Student: What surface of the target, a Streptomyces dehydrogenase, does this antibody Fv cover?

Target: MSASSSGPVGSWTGTVSYDKQVDAYTANFADDGSVSMDTEKSSGSGNWTATESDAFHFTVREVFKGQQISPTGKTVAYIQIEVDARLSGSEFSGSGKATVYGTDGSVVYSTVAETTARRSG

Starting design: VH: QVQLKQSGAELVRPGASVKLSCKASGYTFTNDTINWLKKRPGQGLEWIARINPKKGKVYYNENFKDKATLTAEKSSSNVYMQLSSLTSEDSAVYFCARAVSFFGGDGGTLLDVWGTGTTVTVSS VL: DIVMTQSQKFMSTSGGDRVSITCKTSQNVYDQVAWFQQKPGQSPKLLIYSASIRYTGVSDRFTGSGSGTEFIFTISYAQSEDLADYFCHQDYGDTFTFGAGTKLELK

Predicted complex (target, then binder):
């Protein structure tokens, strides 16, 4: 029986695809269950947990580096990202949900996001 | 306030080509895409293609790749669709619609503003 | 392509009743479904997106629900101005696809 024993701890580079566009990102998953993510447009932090020996779930709250107004006229506060991911060697892939919240606390938009990543270095 | 104005009805002969226009007003072309769709009676809308007018990049439905050609003219805020080798199957109402993004960038999927449609009739 | 199926081509209302329209997809599209209204001679009008979020200015009589492969659009009490075609749409796949529509008619 072969399974990953180290989880996602470490540094990663990847892409996320959503709404017919693709963004590059870097991420760092820490032993303490924290995660940070950075893209050209946004940065954020959150948490991860193991769900199986080769699987994990992570959540990240991303904030745009500049002010963002939605197409419906609401000021965006942050994007909540929730992903279920699976490790395979030095890579992971996953899918989940991105939810856009306005400064008034309302859900402004949601969509599916899919990601692949590889370990840095 | 944001509007997409489409060119008028077309009556064309089999084998000919036609070029339809979609003019944006009330905003400057951005990274939003303009999509073209076909509607025939009793059938669902069929997505033909989308164009990013700023970058000129086009994505086609495989079923329309040999039928439709999309171009954009940024100076006039126009997007065009040329339909070639027309047959009776091409008789339809054609809509343009913008797709907007909640994340910025050059994508987007929310079809929030639609043109009024252009009727194309291919005579026999 | 992802097939969007609206099994009822027509629905009838006497006014004031609750109308529900189902849309089934041939594969998982998560929450990436929208609902449109189209009246004769008019362009489509976006009502619901992300399965359940109402577009700006849309009456709260219109609601959407579902995820995955089955989605429901509901008019809580139908009015004469609601007589129209209603169709679902998915934007998850590489090719956007649409249901054939359900025409809401007066009984």
């Amino acid at each position: 029986m072969s399974a990953s024993s180290s989880g996602p701890v470490g540094s990663w580079t990847g892409t996320v695809s959503y709404d017919k566009q693709v963004d590059a990102y870097t991420a760092n998953f820490a032993d303490d269950g924290s995660v940070s993510m950075d893209t050209e447009k946004s940065s954020g932090s959150g948490n991860w947990t193991a769900t199986e020996s080769d699987a994990f779930h992570f959540t990240v709250r991303e904030v745009f580096k500049g002010q963002q107004i939605s197409p419906t006229g609401k000021t965006v506060a942050y994007i909540q990202i929730e992903v279920d991911a699976r490790l395979s060697g030095s890579e992971f892939s996953g899918s989940g949900k991105a939810t856009v919240y306005g400064t008034d606390g309302s859900v402004v938009y949601s969509t599916v996001a899919e990601t692949t990543a590889r370990r840095s270095g | 306030q944001v509007q997409l104005k489409q060119s008028g009805a077309e009556l064309v002969r089999p084998g000919a080509s036609v070029k339809l226009s979609c003019k944006a007003s009330g905003y400057t072309f951005t990274n939003d895409t303009i999509n073209w769709l076909k509607k025939r009676p009793g059938q669902g809308l069929e997505w033909i293609a989308r164009i990013n007018p700023k970058k000129g990049k086009v994505y086609y439905n495989e079923n329309f790749k040999d039928k439709a050609t999309l171009t954009a003219e940024k100076s006039s805020s126009n997007v065009y669709m040329q339909l070639s080798s027309l047959t009776s199957e091409d008789s339809a109402v054609y809509f343009c619609a913008r797709a907007v993004s909640f994340f910025g960038g050059d994508g987007g999927t929310l079809l929030d503003v639609w043109g009024t449609g252009t009727t194309v009739t291919v005579s026999s | 392509d992802i097939v969007m199926t609206q099994s009822q081509k027509f629905m009838s209302t006497s006014g004031g009743d609750r109308v529900s329209i189902t849309c089934k997809t041939s594969q998982n599209v998560y929450d990436q479904v929208a609902w449109f209204q189209q009246k004769p001679g008019q362009s489509p009008k976006l009502l619901i997106y992300s399965a359940s979020i109402r577009y700006t200015g849309v009456s709260d009589r219109f609601t959407g629900s579902g995820s995955g492969t089955e989605f429901i659009f509901t008019i809580s009490y139908a009015q004469s101005e609601d007589l129209a075609d209603y169709f679902c749409h998915q934007d998850y796949g590489d090719t956007f696809t649409f249901g054939a529509g359900t025409k809401l008619e007066l009984k």

Tutor: It covers strands bearing Y18, Q21, I79, V100 and the stretch from V108 to E114, plus loops around K20 and P71. Binder residues carry H: or L: for heavy or light chain, target residues have no prefix, and numbering is sequential along each chain. All structures and outcomes here are predictions, and real binding may differ.

Student: What does Y to G at position L:30, in CDR-L1, do?

Tutor: Predicted binding is improved. The tyrosine rests on V112, which glycine only grazes, but L:Q32 now leans on T111 and L:S50 on S110. Removing the ring may let these neighbours settle against the strand. This becomes the baseline, the design on which the next trial builds.

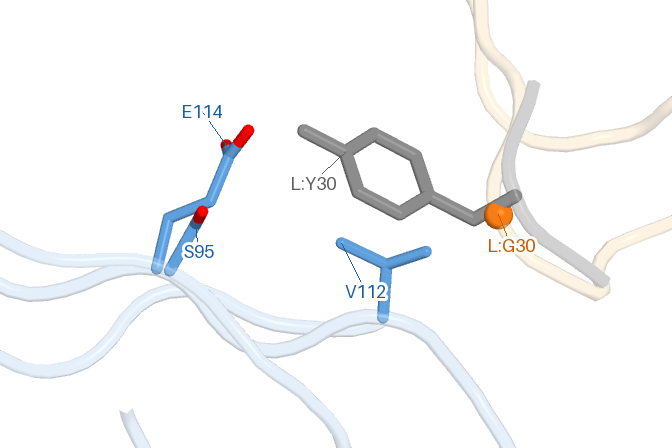
Y to G at position L:30 is shown near S95, V112 and E114, with the old side chain gray, the new one orange and target residues blue. Throughout, dashed lines are the polar contacts of just the one model drawn; the description keeps to bonds found in a majority of the models.

Student: And S to D at position L:50, in CDR-L2?

Tutor: Predicted binding is greatly reduced. Aspartate keeps serine's hydrogen bond to the S110 backbone and adds one to its side chain, and L:D31 gains a salt bridge with K97. However, L:D31 loses its bond to S110, and L:I53 leaves Y109. Holding a charge against this uncharged stretch may cost more than the new bonds repay. The baseline stays.

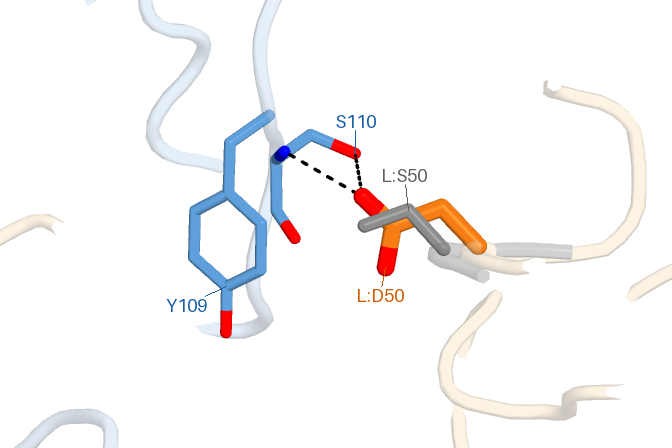
S to D at position L:50 is shown with Y109 and S110.

Student: Suppose we combine G to W at position L:30, D to Q at position L:31 and Y to M at framework position L:49?

Tutor: Together they give improved predicted binding. Tryptophan spreads over S95 and V112. Glutamine keeps aspartate's hydrogen bond to S110 and reaches the T111 backbone too, as suits a longer, neutral side chain. Methionine stays against Y109 while giving up tyrosine's bond to the V108 backbone. No replacement can be credited alone, and all three enter the baseline.

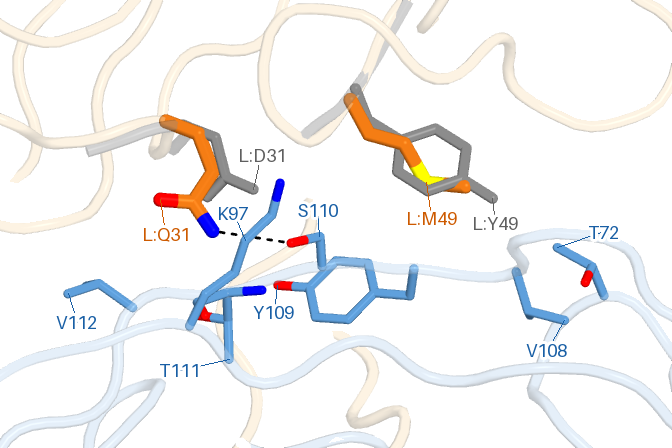
D to Q at position L:31 and Y to M at position L:49 are shown with target residues including V108, Y109, S110 and T111.

Student: How does R to L at position H:50, in CDR-H2, fare?

Tutor: It leaves predicted binding much reduced, so arginine stays. Arginine lies against K20, whereas leucine finds no stable contact. H:Y59 meets K20 instead, and H:S101 loses its hydrogen bond to Q21. Arginine's reach may matter here despite the like charges.

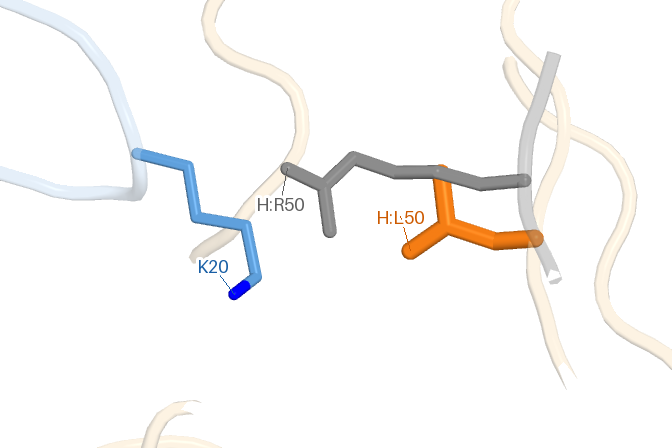
R to L at position H:50 is shown with K20.

Student: What about S to L at position L:50?

Tutor: Predicted binding is sharply reduced. Leucine touches Y109 and S110, but its side chain cannot hydrogen bond to the S110 backbone. L:Q31 also loses its bonds to S110 and T111. Since aspartate fares poorly too, this spot probably suits something small, polar and neutral. Serine is kept.

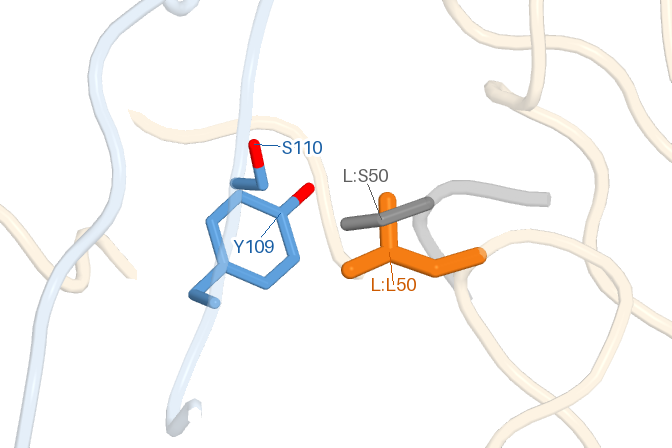
S to L at position L:50 is shown with Y109 and S110.

Student: What happens with T to I at position H:109, in CDR-H3?

Tutor: Predicted binding is essentially unchanged. Both side chains are branched near the backbone and sit against D19 and K20, so threonine's hydroxyl seems dispensable in this baseline. Elsewhere, L:I53 gains contact with S110 while L:D94 loses its salt bridge with K20. The baseline keeps threonine.

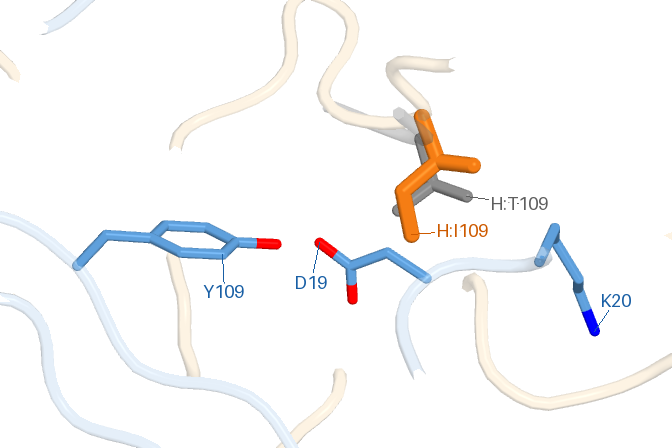
T to I at position H:109 is shown with D19, K20 and Y109.

Student: Take T to S at position H:109, W to Y at position L:30 and D to N at position L:94.

Tutor: With these, predicted binding is reduced. Serine trades snug contact with D19 and K20 for hydrogen bonds to D19. Tyrosine touches V112 but misses S95, and neutral asparagine cannot keep the salt bridge with K20. Any of these losses could contribute, and none of the replacements is kept.

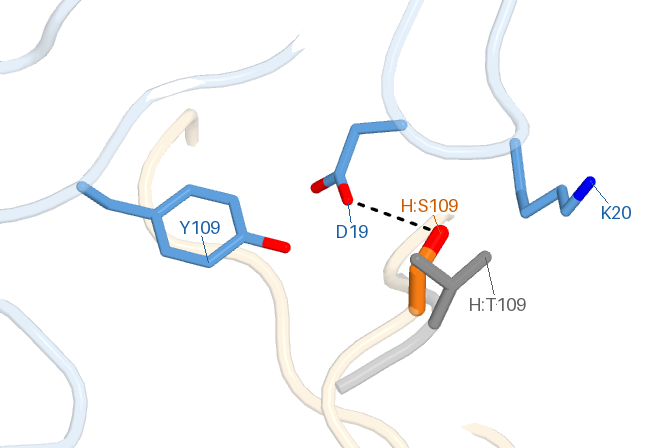
T to S at position H:109 is shown with D19, K20 and Y109.

Student: What of S to D at position H:101, D to R at position H:106 and Y to F at position L:92?

Tutor: Predicted binding is greatly reduced, and the variant cannot be placed reliably on the target. In the baseline, H:S101 hydrogen bonds to Q21, H:D106 only brushes it, and L:Y92 bonds to E114. The replacements alter two charges in CDR-H3 and remove a hydroxyl in CDR-L3, but without a dependable pose the contacts cannot explain the result. The baseline stands.

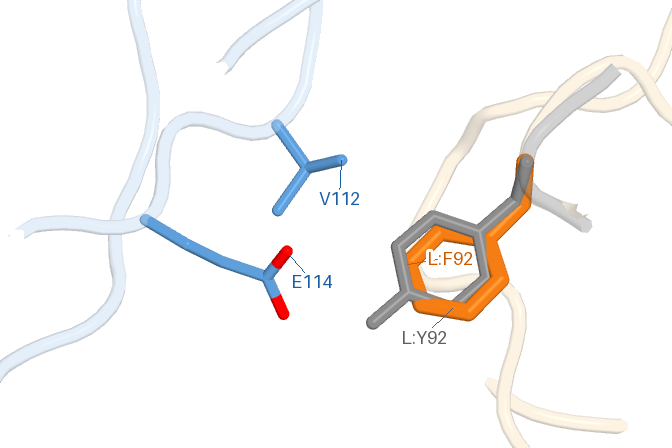
Y to F at position L:92 is shown with V112 and E114, with the variant laid onto the baseline's pose.

Student: How about M to Q at position L:49?

Tutor: The result is strongly reduced predicted binding. Glutamine hydrogen bonds to the V108 backbone, as the original tyrosine does, but abandons Y109, which both tyrosine and methionine cover. That suggests nonpolar contact with the Y109 ring matters more than the bond. Methionine stays.

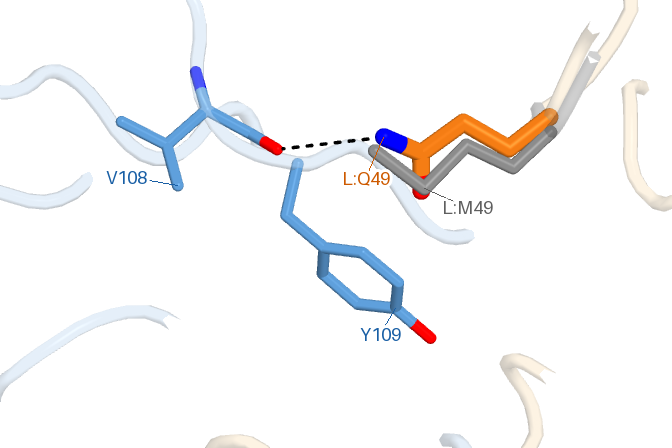
M to Q at position L:49 is shown with V108 and Y109.

Student: And Y to P at position L:55, T to V at position L:56 and Y to F at position L:92?

Tutor: Predicted binding is heavily reduced. Proline gives up tyrosine's contact with T72 and scarcely meets P71. Valine stays on T72 and adds a backbone hydrogen bond with P71. Phenylalanine keeps V112 and the backbone bond to K20 but lacks the hydroxyl for E114. The cost cannot be divided among them, and the set is dropped.

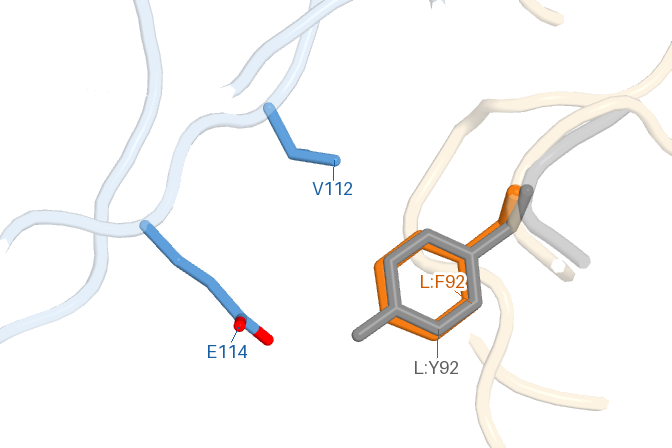
Y to F at position L:92 is shown with V112 and E114.

Student: What follows from F to N at position H:103, in CDR-H3?

Tutor: Predicted binding is greatly reduced. Phenylalanine nestles among Y18, I79, A98, V100, Y109 and T111, a largely hydrophobic patch. Asparagine hydrogen bonds to Y18 and Q21 and touches F64, but leaves most of that patch. A small amide probably cannot make up for the buried ring, so phenylalanine remains.

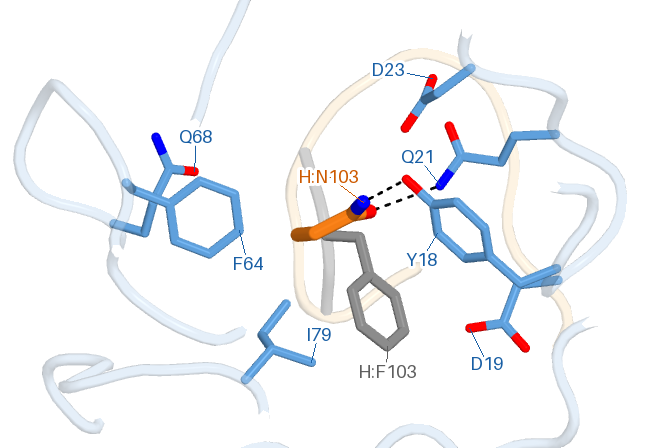
F to N at position H:103 is shown with target residues including Y18, Q21, F64 and I79.

Student: Consider T to M at position H:109, W to L at position L:30 and T to M at position L:56.

Tutor: Here predicted binding is much reduced. H:M109 loses D19 and K20 without finding another lasting contact, L:L30 keeps V112 but not S95, and L:M56 extends from T72 to G73. H:R50 also parts from K20. A looser hold on that loop may contribute, though no single cause is isolated. The baseline holds.

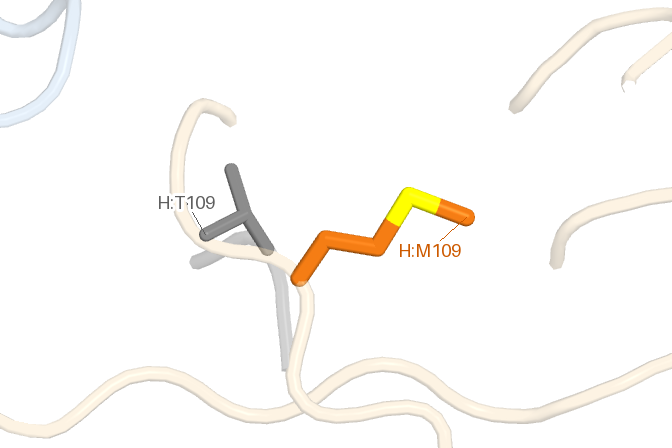
T to M at position H:109 is shown with the old binder laid onto the new pose and no target residue near enough to draw.

Student: What about G to L at position H:105, G to D at position H:107 and G to R at position L:93?

Tutor: Predicted binding is steeply reduced. Leucine gains contact with Y18 and Q21, where glycine hardly touches the target, and aspartate preserves the backbone hydrogen bond to Q21. Arginine loses glycine's backbone bond to K20. These loops may need glycine's flexibility, or the added positive charge may sit badly near K20. All three glycines stay.

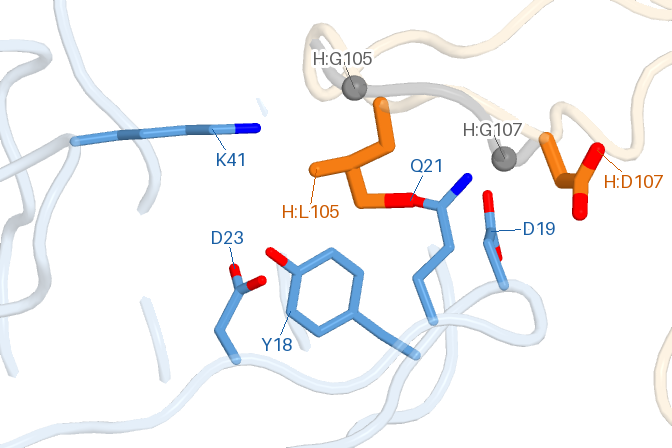
G to L at position H:105 and G to D at position H:107 are shown with target residues including Y18, Q21 and K41.

Student: And S to D at position L:50 with Y to S at position L:92 and F to N at position L:96?

Tutor: Predicted binding is greatly reduced. Aspartate again bonds to S110, while the smaller residues in CDR-L3 have no persistent target contact. L:92 loses K20, V112 and E114, and L:96 loses K20. Removing both rings plausibly hurts, but the aspartate is costly alone in an earlier baseline, so their share is uncertain. None is kept.

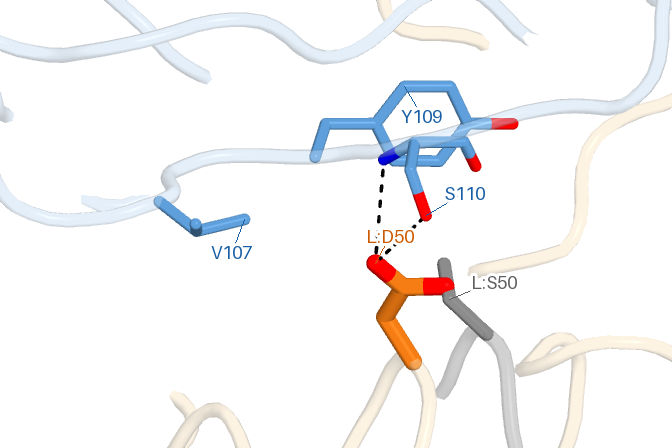
S to D at position L:50 is shown with V107, Y109 and S110.

Student: Which design comes out best?

Tutor: The one from the third trial, carrying L:W30, L:Q31 and L:M49. Its predicted binding is greatly improved over the start, and its interface is modelled with confidence.

Final design: VH: QVQLKQSGAELVRPGASVKLSCKASGYTFTNDTINWLKKRPGQGLEWIARINPKKGKVYYNENFKDKATLTAEKSSSNVYMQLSSLTSEDSAVYFCARAVSFFGGDGGTLLDVWGTGTTVTVSS VL: DIVMTQSQKFMSTSGGDRVSITCKTSQNVWQQVAWFQQKPGQSPKLLIMSASIRYTGVSDRFTGSGSGTEFIFTISYAQSEDLADYFCHQDYGDTFTFGAGTKLELK

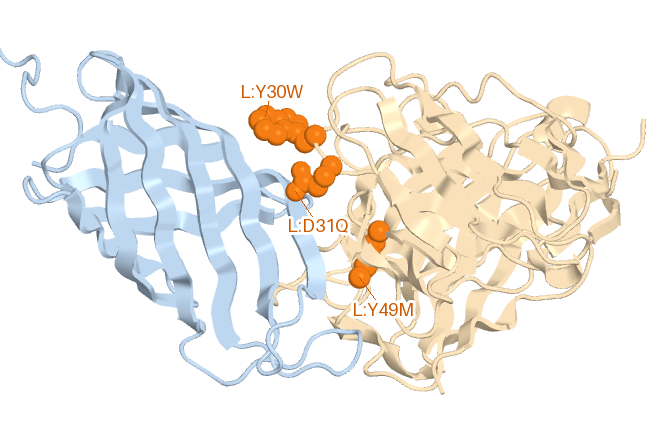
The whole final complex is shown with the target pale blue, the binder pale orange and side chains that differ from the start as orange spheres.

Student: So what does this target want from a binder?

Tutor: The predictions favor a large hydrophobic ring at H:103, in the patch around I79 and V100. Beside it, H:F102 spans P71 and Y109, though no trial replaces it. Along the strand from Y109 to V112, they favor nonpolar contact from L:49, a small neutral hydrogen bonder at L:50, and glutamines bonding to the backbone from L:31 and L:32. Tryptophan at L:30 belongs to the best combination, but glycine also beats the starting tyrosine, so bulk is not clearly required.

Around K20, they favor long arginine at H:50 and accept threonine or isoleucine at H:109. Evidence for keeping L:Y92, L:G93, L:D94 and L:F96 comes only from combined replacements. They disfavor aspartate or leucine at L:50 and, above all, trading hydrophobic contact at H:103 or L:49 for new hydrogen bonds.